Researcher: The target is an SDR family oxidoreductase from Hyphomicrobiales, possibly just one domain of it. The site is a strand with its flanking helices and loops, and the binder is a 90-residue minibinder.

Target sequence: MKDPKAALENITRCSALELGKHNIRVNSVNPTVVMTPISSGHWSQPHVAEPFLKQMPLGRWATEDEVAGPIVFLLSDAASMITGIHPPIDGGYTCR

Starting binder: PSFFFNFILLTSPGPLSGKDKKKIRKLVKEAIEKVLESDEPVVAKFSKKSKKDPNKKLYPYIDPAPEKNIKKLIKKYFKTKEELIKKVEQ

Co-folded model of the target and the binder:
Amino acid sequence: MKDPKAALENITRCSALELGKHNIRVNSVNPTVVMTPISSGHWSQPHVAEPFLKQMPLGRWATEDEVAGPIVFLLSDAASMITGIHPPIDGGYTCR
Amino acid sequence: PSFFFNFILLTSPGPLSGKDKKKIRKLVKEAIEKVLESDEPVVAKFSKKSKKDPNKKLYPYIDPAPEKNIKKLIKKYFKTKEELIKKVEQ
Repeated sequence: MKDPKAALENITRCSALELGKHNIRVNSVNPTVVMTPISSGHWSQPHVAEPFLKQMPLGRWATEDEVAGPIVFLLSDAASMITGIHPPIDGGYTCR
Repeated sequence: PSFFFNFILLTSPGPLSGKDKKKIRKLVKEAIEKVLESDEPVVAKFSKKSKKDPNKKLYPYIDPAPEKNIKKLIKKYFKTKEELIKKVEQ
């Protein structure tokens, strides 16, 4: 397996195709660093964070709620026609 | 420490109450913290029976992993998918 992210994206799409006949939706999300009370050490250091945040249009790490919100949406009936996608939750880091 | 991590999300149809959504938010937050602490894939599962049809199960399923362990997540996911298909086909 040469690229595990690409493999996960393909599995998301293939599983959505397979499970759609059972009315099961399959999506994935790709958050970057999430600031939590526990994980603030390495990624909170300015010299570690700055090179990555400079490349990120929103320029900050996500909160837990900023990851949980999209997940709750994708799991709800509000997203009933959404299946097989794999959006990043990355403040725009990968948009270029 | 991993820069990215991933969630695989599976769900069947059915409404989520405000209380259901709060439980899912809590599960997601706990899963994020466990992944960051342990650096291993975790399973965060929420299951709810339908009031109209008690045999119709809602399967909000959340399976997060750090980027470096995507291969382990994929292996774990296939076992979960087989179990879900069996339950739906009952």

Modeller: The structures and binding effects are all computed estimates, which only experiments could confirm. Each round's replacements are made in the binder and judged against the parent, the best design so far.

Researcher: Round one makes F7A, P13A, E33L and I85L. Strand residue F7 packs on target V29, P31, V67 and I71. P13 meets target N23, E33 meets T36, I38 and E64, and I85 meets L19. Do these weaken the predicted interaction?

Modeller: Yes, greatly, and no reliable pose emerges. Removing F7's ring may leave a hydrophobic cavity, though any of the four could contribute.

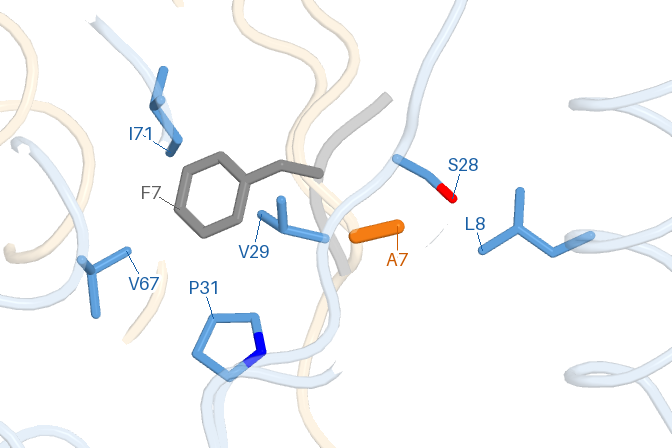
F7A, laid onto the earlier pose near target V29, P31, V67 and I71, with the old side chain gray, the new one orange and target residues blue. In every panel, a dashed line is a polar contact in that particular model; the text goes by what most predictions agree on, which may be fewer bonds.

Researcher: Loop residue E67 only grazes target K5. Is predicted binding enhanced by E67N?

Modeller: No, diminished. N67 finds no steady partner, and binder N6 loses its hydrogen bond to target N30. The acid may offer a useful attraction to K5.

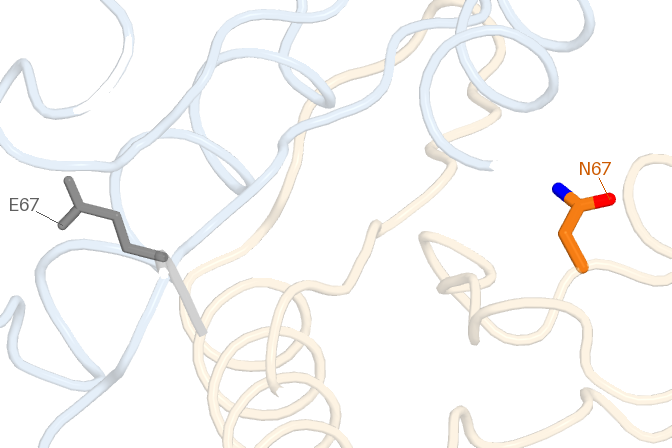
E67N, with the old binder laid onto the new pose and no target residue close enough to draw.

Researcher: I32, in the first helix, packs on target V34, E64 and V67, while Y61 brushes L75. Does the I32T, Y61F variant retain less predicted affinity than the parent?

Modeller: Yes, it retains less. T32 touches target V34 and T36, and F61 has no lasting contact. Threonine may be too small and polar for the valines, though Y61F could also matter.

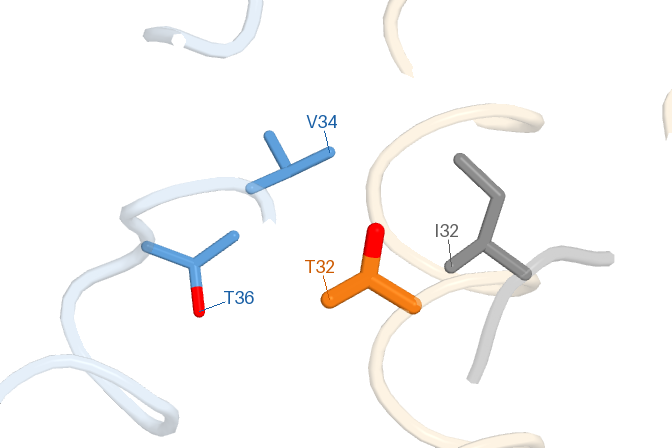
I32T beside target V34 and T36, with the old binder laid onto the new pose.

Researcher: Consider F7S, S12N, Y77L and E89T. F7 fills its hydrophobic patch, and S12 skims target N23 and I24. In the second helix, Y77 packs on target I11 and hydrogen-bonds to S15, while E89 meets H22. Would I regret ordering this?

Modeller: Probably; predicted binding gets far worse, with no dependable pose. Losing the F7 ring is again a suspect, as is losing Y77's hydroxyl.

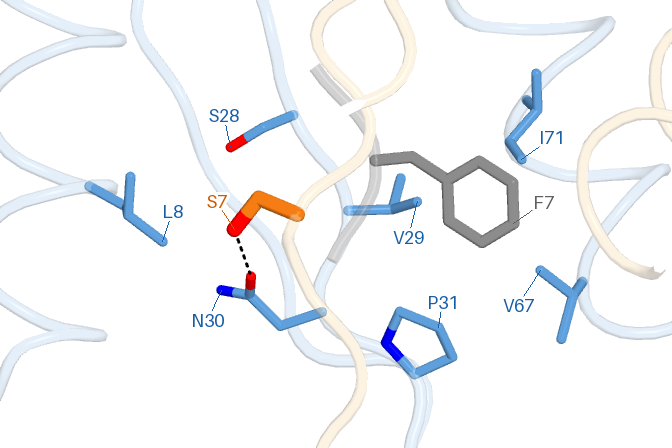
F7S near target V29, P31, V67 and I71.

Researcher: What about P1V, I32P, I74V and K81S? P1 rests on target H42 and W43, I32 on the valines, and I74 on M1, A7 and I11. K81 forms a salt bridge with target E18. Does the modelled interaction weaken?

Modeller: Yes, severely. V1 only grazes target F52, P32 meets S39, V74 keeps just I11, and S81 loses the bridge. Proline may also distort the helix.

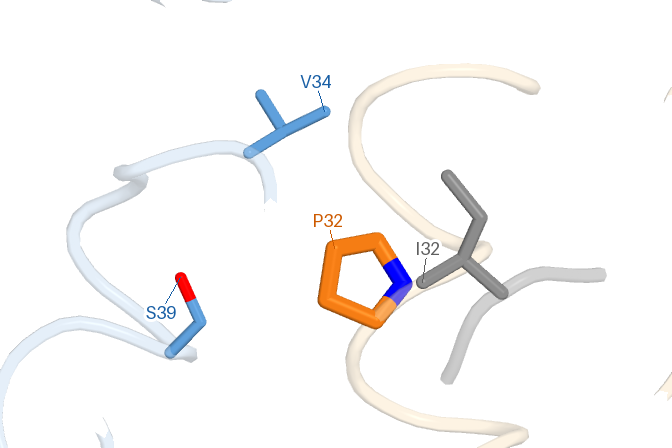
I32P near target V34 and S39, with the old binder laid onto the new pose.

Researcher: Loop residue L16 packs on target L75 and S76, and E89 on H22. Do L16F and E89V enhance predicted binding?

Modeller: No, it is much diminished. F16 keeps the same partners, V89 loses target H22, and binder F7 slips off target V67. These contacts don't readily explain so large a drop.

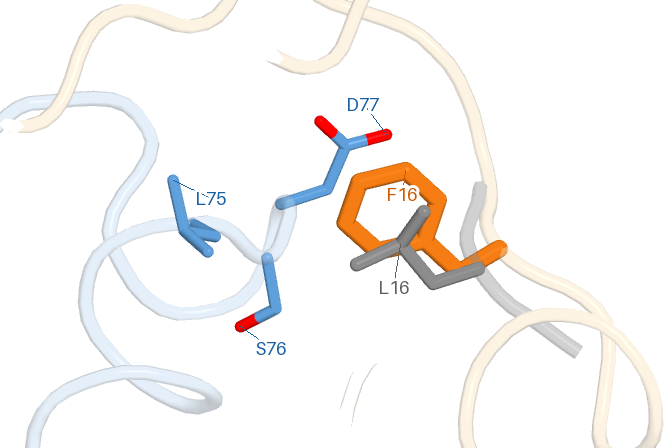
L16F beside target L75, S76 and D77.

Researcher: Take L9M, T11S, R25K and K81N. On the strand, L9 packs on target I71 and L74, and T11 hydrogen-bonds to L75's backbone. R25 rests on target A68, and K81 pairs with E18. Is less affinity predicted?

Modeller: Yes, less. M9 and K25 reach more target residues, but S11 loses the bond to L75 and N81 the salt bridge. Those polar losses may outweigh the added packing.

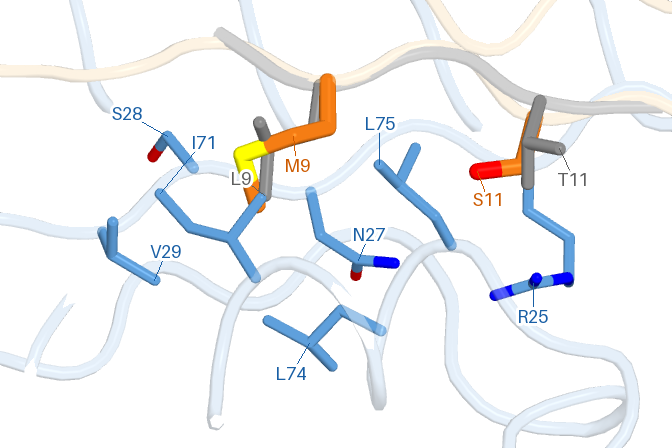
L9M and T11S near target R25, N27, I71, L74 and L75.

Researcher: Would I regret F3Y, F5Y, T11V and I70E? Loop residue F3 nestles among target T32, V33, W43, F52, W61 and Y93. F5 packs on target P31 and V34, T11 pairs with R25's backbone, and I70 touches P4.

Modeller: Probably; predicted binding gets far worse. The pose shifts, Y3 and E70 disengage, V11 barely reaches the target, and Y5 moves to target T32, Y93 and T94. Lost strand pairing is a plausible cause.

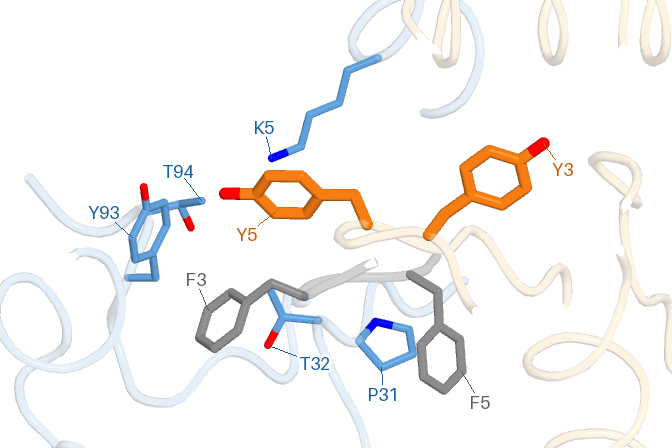
F3Y and F5Y near target K5, T32, Y93 and T94, with the old binder laid onto the new pose.

Researcher: F5 pairs with target P31's backbone, while N6 touches L8 and hydrogen-bonds to N30. Do F5Y and N6D weaken the predicted interaction?

Modeller: Yes, they weaken it. Both bonds survive, and Y5 trades target V34 for T32. The new charge beside target L8 may be unfavorable, but the contacts don't settle it.

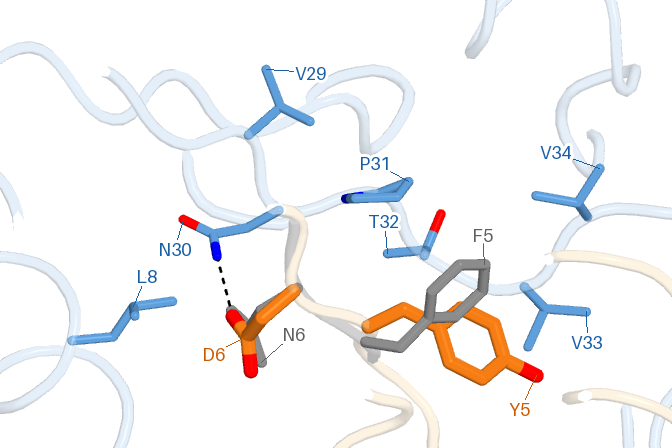
F5Y and N6D near target L8, N30, P31 and T32.

Researcher: F5 and I32 both pack on target V34. Is modelled binding enhanced by F5Q with I32N?

Modeller: No, sharply diminished. Q5 and N32 add hydrogen bonds to the target backbone, but N32 loses target V67 and E64. Polar amides probably replace hydrophobic packing poorly here.

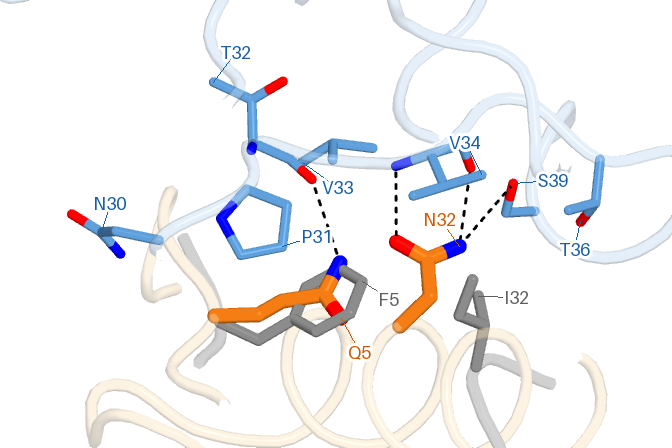
F5Q and I32N near target P31, T32 and V34.

Researcher: F3 occupies the aromatic pocket, and strand residue L10 packs on target I24 and V26. Does F3D with L10F retain less predicted affinity?

Modeller: Yes, less. D3 leaves for a salt bridge with target K5, while F10 adds target L19. A charge likely suits that pocket badly, though F10's share is unknown.

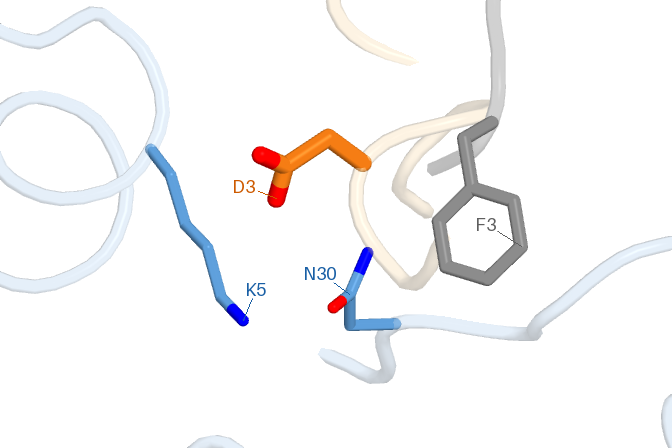
F3D near target K5 and N30, with the old binder laid onto the new pose.

Researcher: P1 lies against target H42 and W43, and L9 against I71 and L74. Would I regret P1Y with L9D?

Modeller: Probably; predicted binding is far worse, and no credible pose appears. Burying aspartate among hydrophobic side chains is the likelier problem.

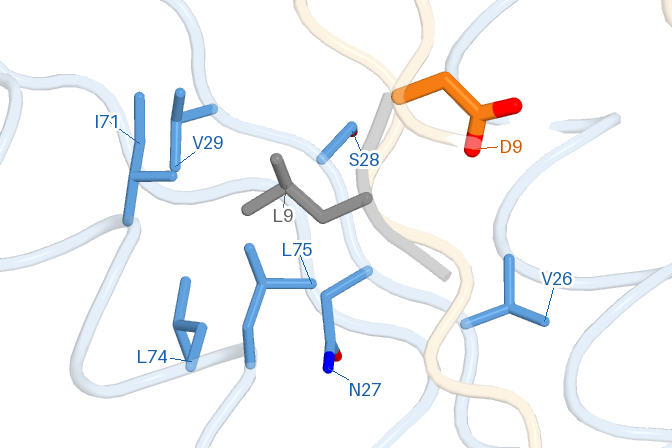
L9D near target N27, I71, L74 and L75.

Researcher: F5 packs on target P31 and V34, and P60, on the third strand, touches L75. Do F5Y and P60I weaken the predicted interaction?

Modeller: No, it tightens, and this becomes the parent. Y5 adds a backbone hydrogen bond to target N30, I60 keeps L75, and binder K56 bonds to L75's backbone. Isoleucine may suit a strand better than proline. F5Y also appeared in weaker variants, so neither replacement earns sole credit.

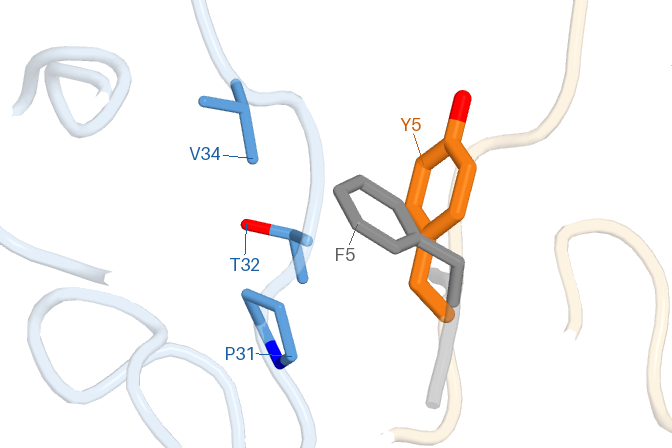
F5Y beside target P31, T32 and V34.

Researcher: On that parent come F3M, L9M, L58Y and P66A. F3 fills its pocket, L9 touches target N27, I71 and L74, L58 meets L75, and P66 meets L8. Is predicted binding enhanced?

Modeller: No, greatly diminished. M3 keeps the aromatic partners and M9 spreads further, but Y58 and A66 barely reach the target. Looser packing on target L75 and L8 may be responsible.

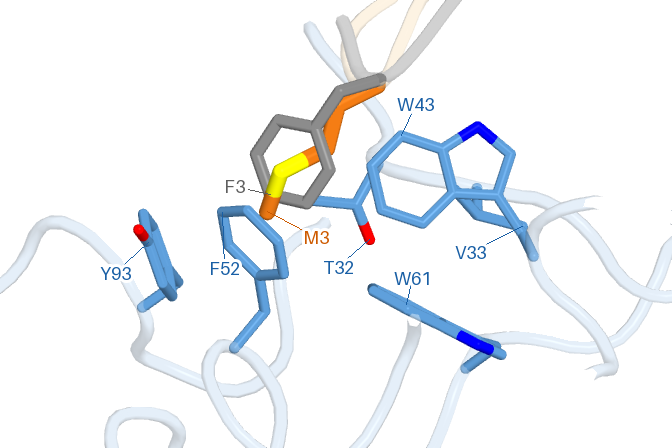
F3M among target T32, V33, W43, F52, W61 and Y93.

Researcher: F3 is in the same pocket, and R25 now forms a salt bridge with target D65. Does F3Q with R25N retain less predicted affinity?

Modeller: No, about the same, and the parent stays. Q3 touches target V33 and bonds to V34's backbone, while N25 loses the bridge. Binder P1 moves onto target F52 and W61, perhaps compensating for the missing ring.

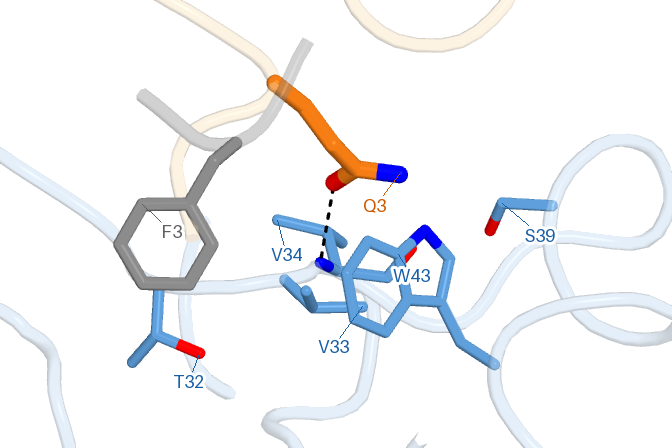
F3Q near target V33, V34 and W43, with the old binder laid onto the new pose.

Researcher: Would I regret G14M, R25K, E33R and L84F? G14's backbone bonds to target D77, R25 pairs with D65, E33 sits by the like-charged E64, and L84 packs on I24.

Modeller: No, predicted binding improves, and all four carry forward. R33 forms a salt bridge with target E64, M14 and F84 keep their partners, and K25 gives up D65. Turning repulsion into attraction is a likely contributor, though it isn't isolated.

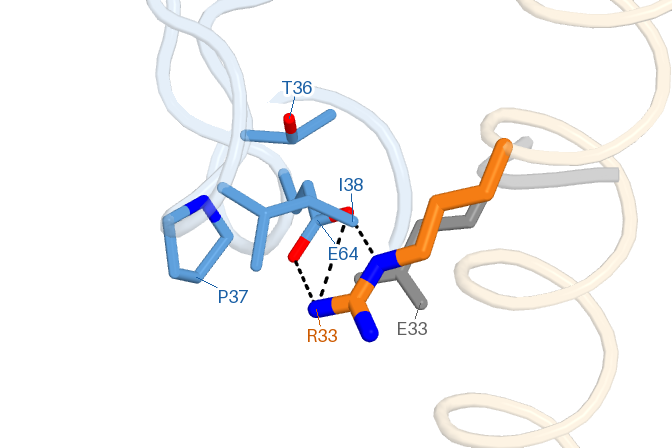
E33R near target T36, P37, I38 and E64.

Researcher: D63, on the third strand, has no steady target contact. Does D63I weaken the predicted interaction?

Modeller: No, it tightens, and D63I is kept. I63 has no steady contact either, so the interface doesn't explain the gain. Isoleucine may stabilize the binder's strand.

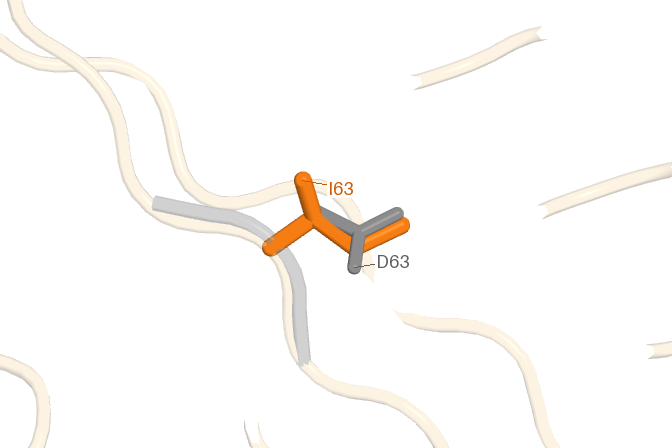
D63I, with no target residue close enough to draw.

Researcher: Which design is best overall?

Modeller: This one, carrying F5Y, G14M, R25K, E33R, P60I, D63I and L84F. Its modelled interface is confident, and it is predicted to bind far better than the start.

Final binder: PSFFYNFILLTSPMPLSGKDKKKIKKLVKEAIRKVLESDEPVVAKFSKKSKKDPNKKLYIYIIPAPEKNIKKLIKKYFKTKEEFIKKVEQ

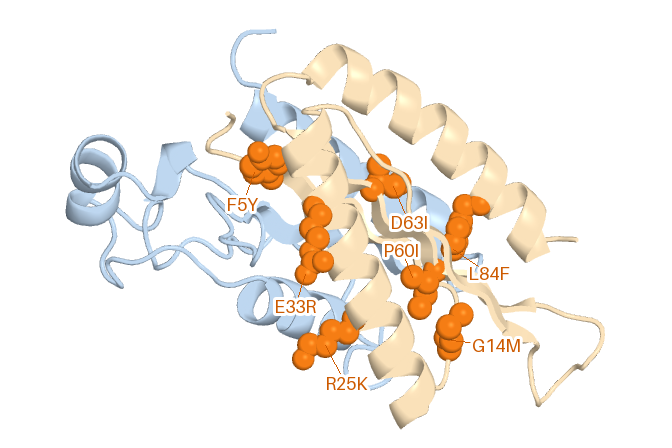
The final complex, with the target pale blue, the binder pale orange and side chains that differ from the start as orange spheres.

Researcher: What does this target want from a binder?

Modeller: The predictions favor a strand whose positions 5, 7, 9 and 11 pair with the target backbone from P31 to R25. Around it they favor an aromatic at 5, large hydrophobic side chains at 7 and 9 against target I71, and threonine at 11. Isoleucine suits 32, against target V34 and V67, and 60, against L75. Binder F3 fills the aromatic pocket, although one glutamine variant holds level.

At the edges, they favor complementary charges: binder R33 with target E64, K81 with E18, and E67 with K5. Binder Y77 adds a hydrogen bond to target S15, and isoleucine beats aspartate at 63 without steady contact.

They disfavor small side chains at 7, acids at 3 and 9, polar residues or proline at 32, and removing the charge at 67 or 81. Only the effects at 63 and 67 come from single replacements, so the rest are inferences from combinations.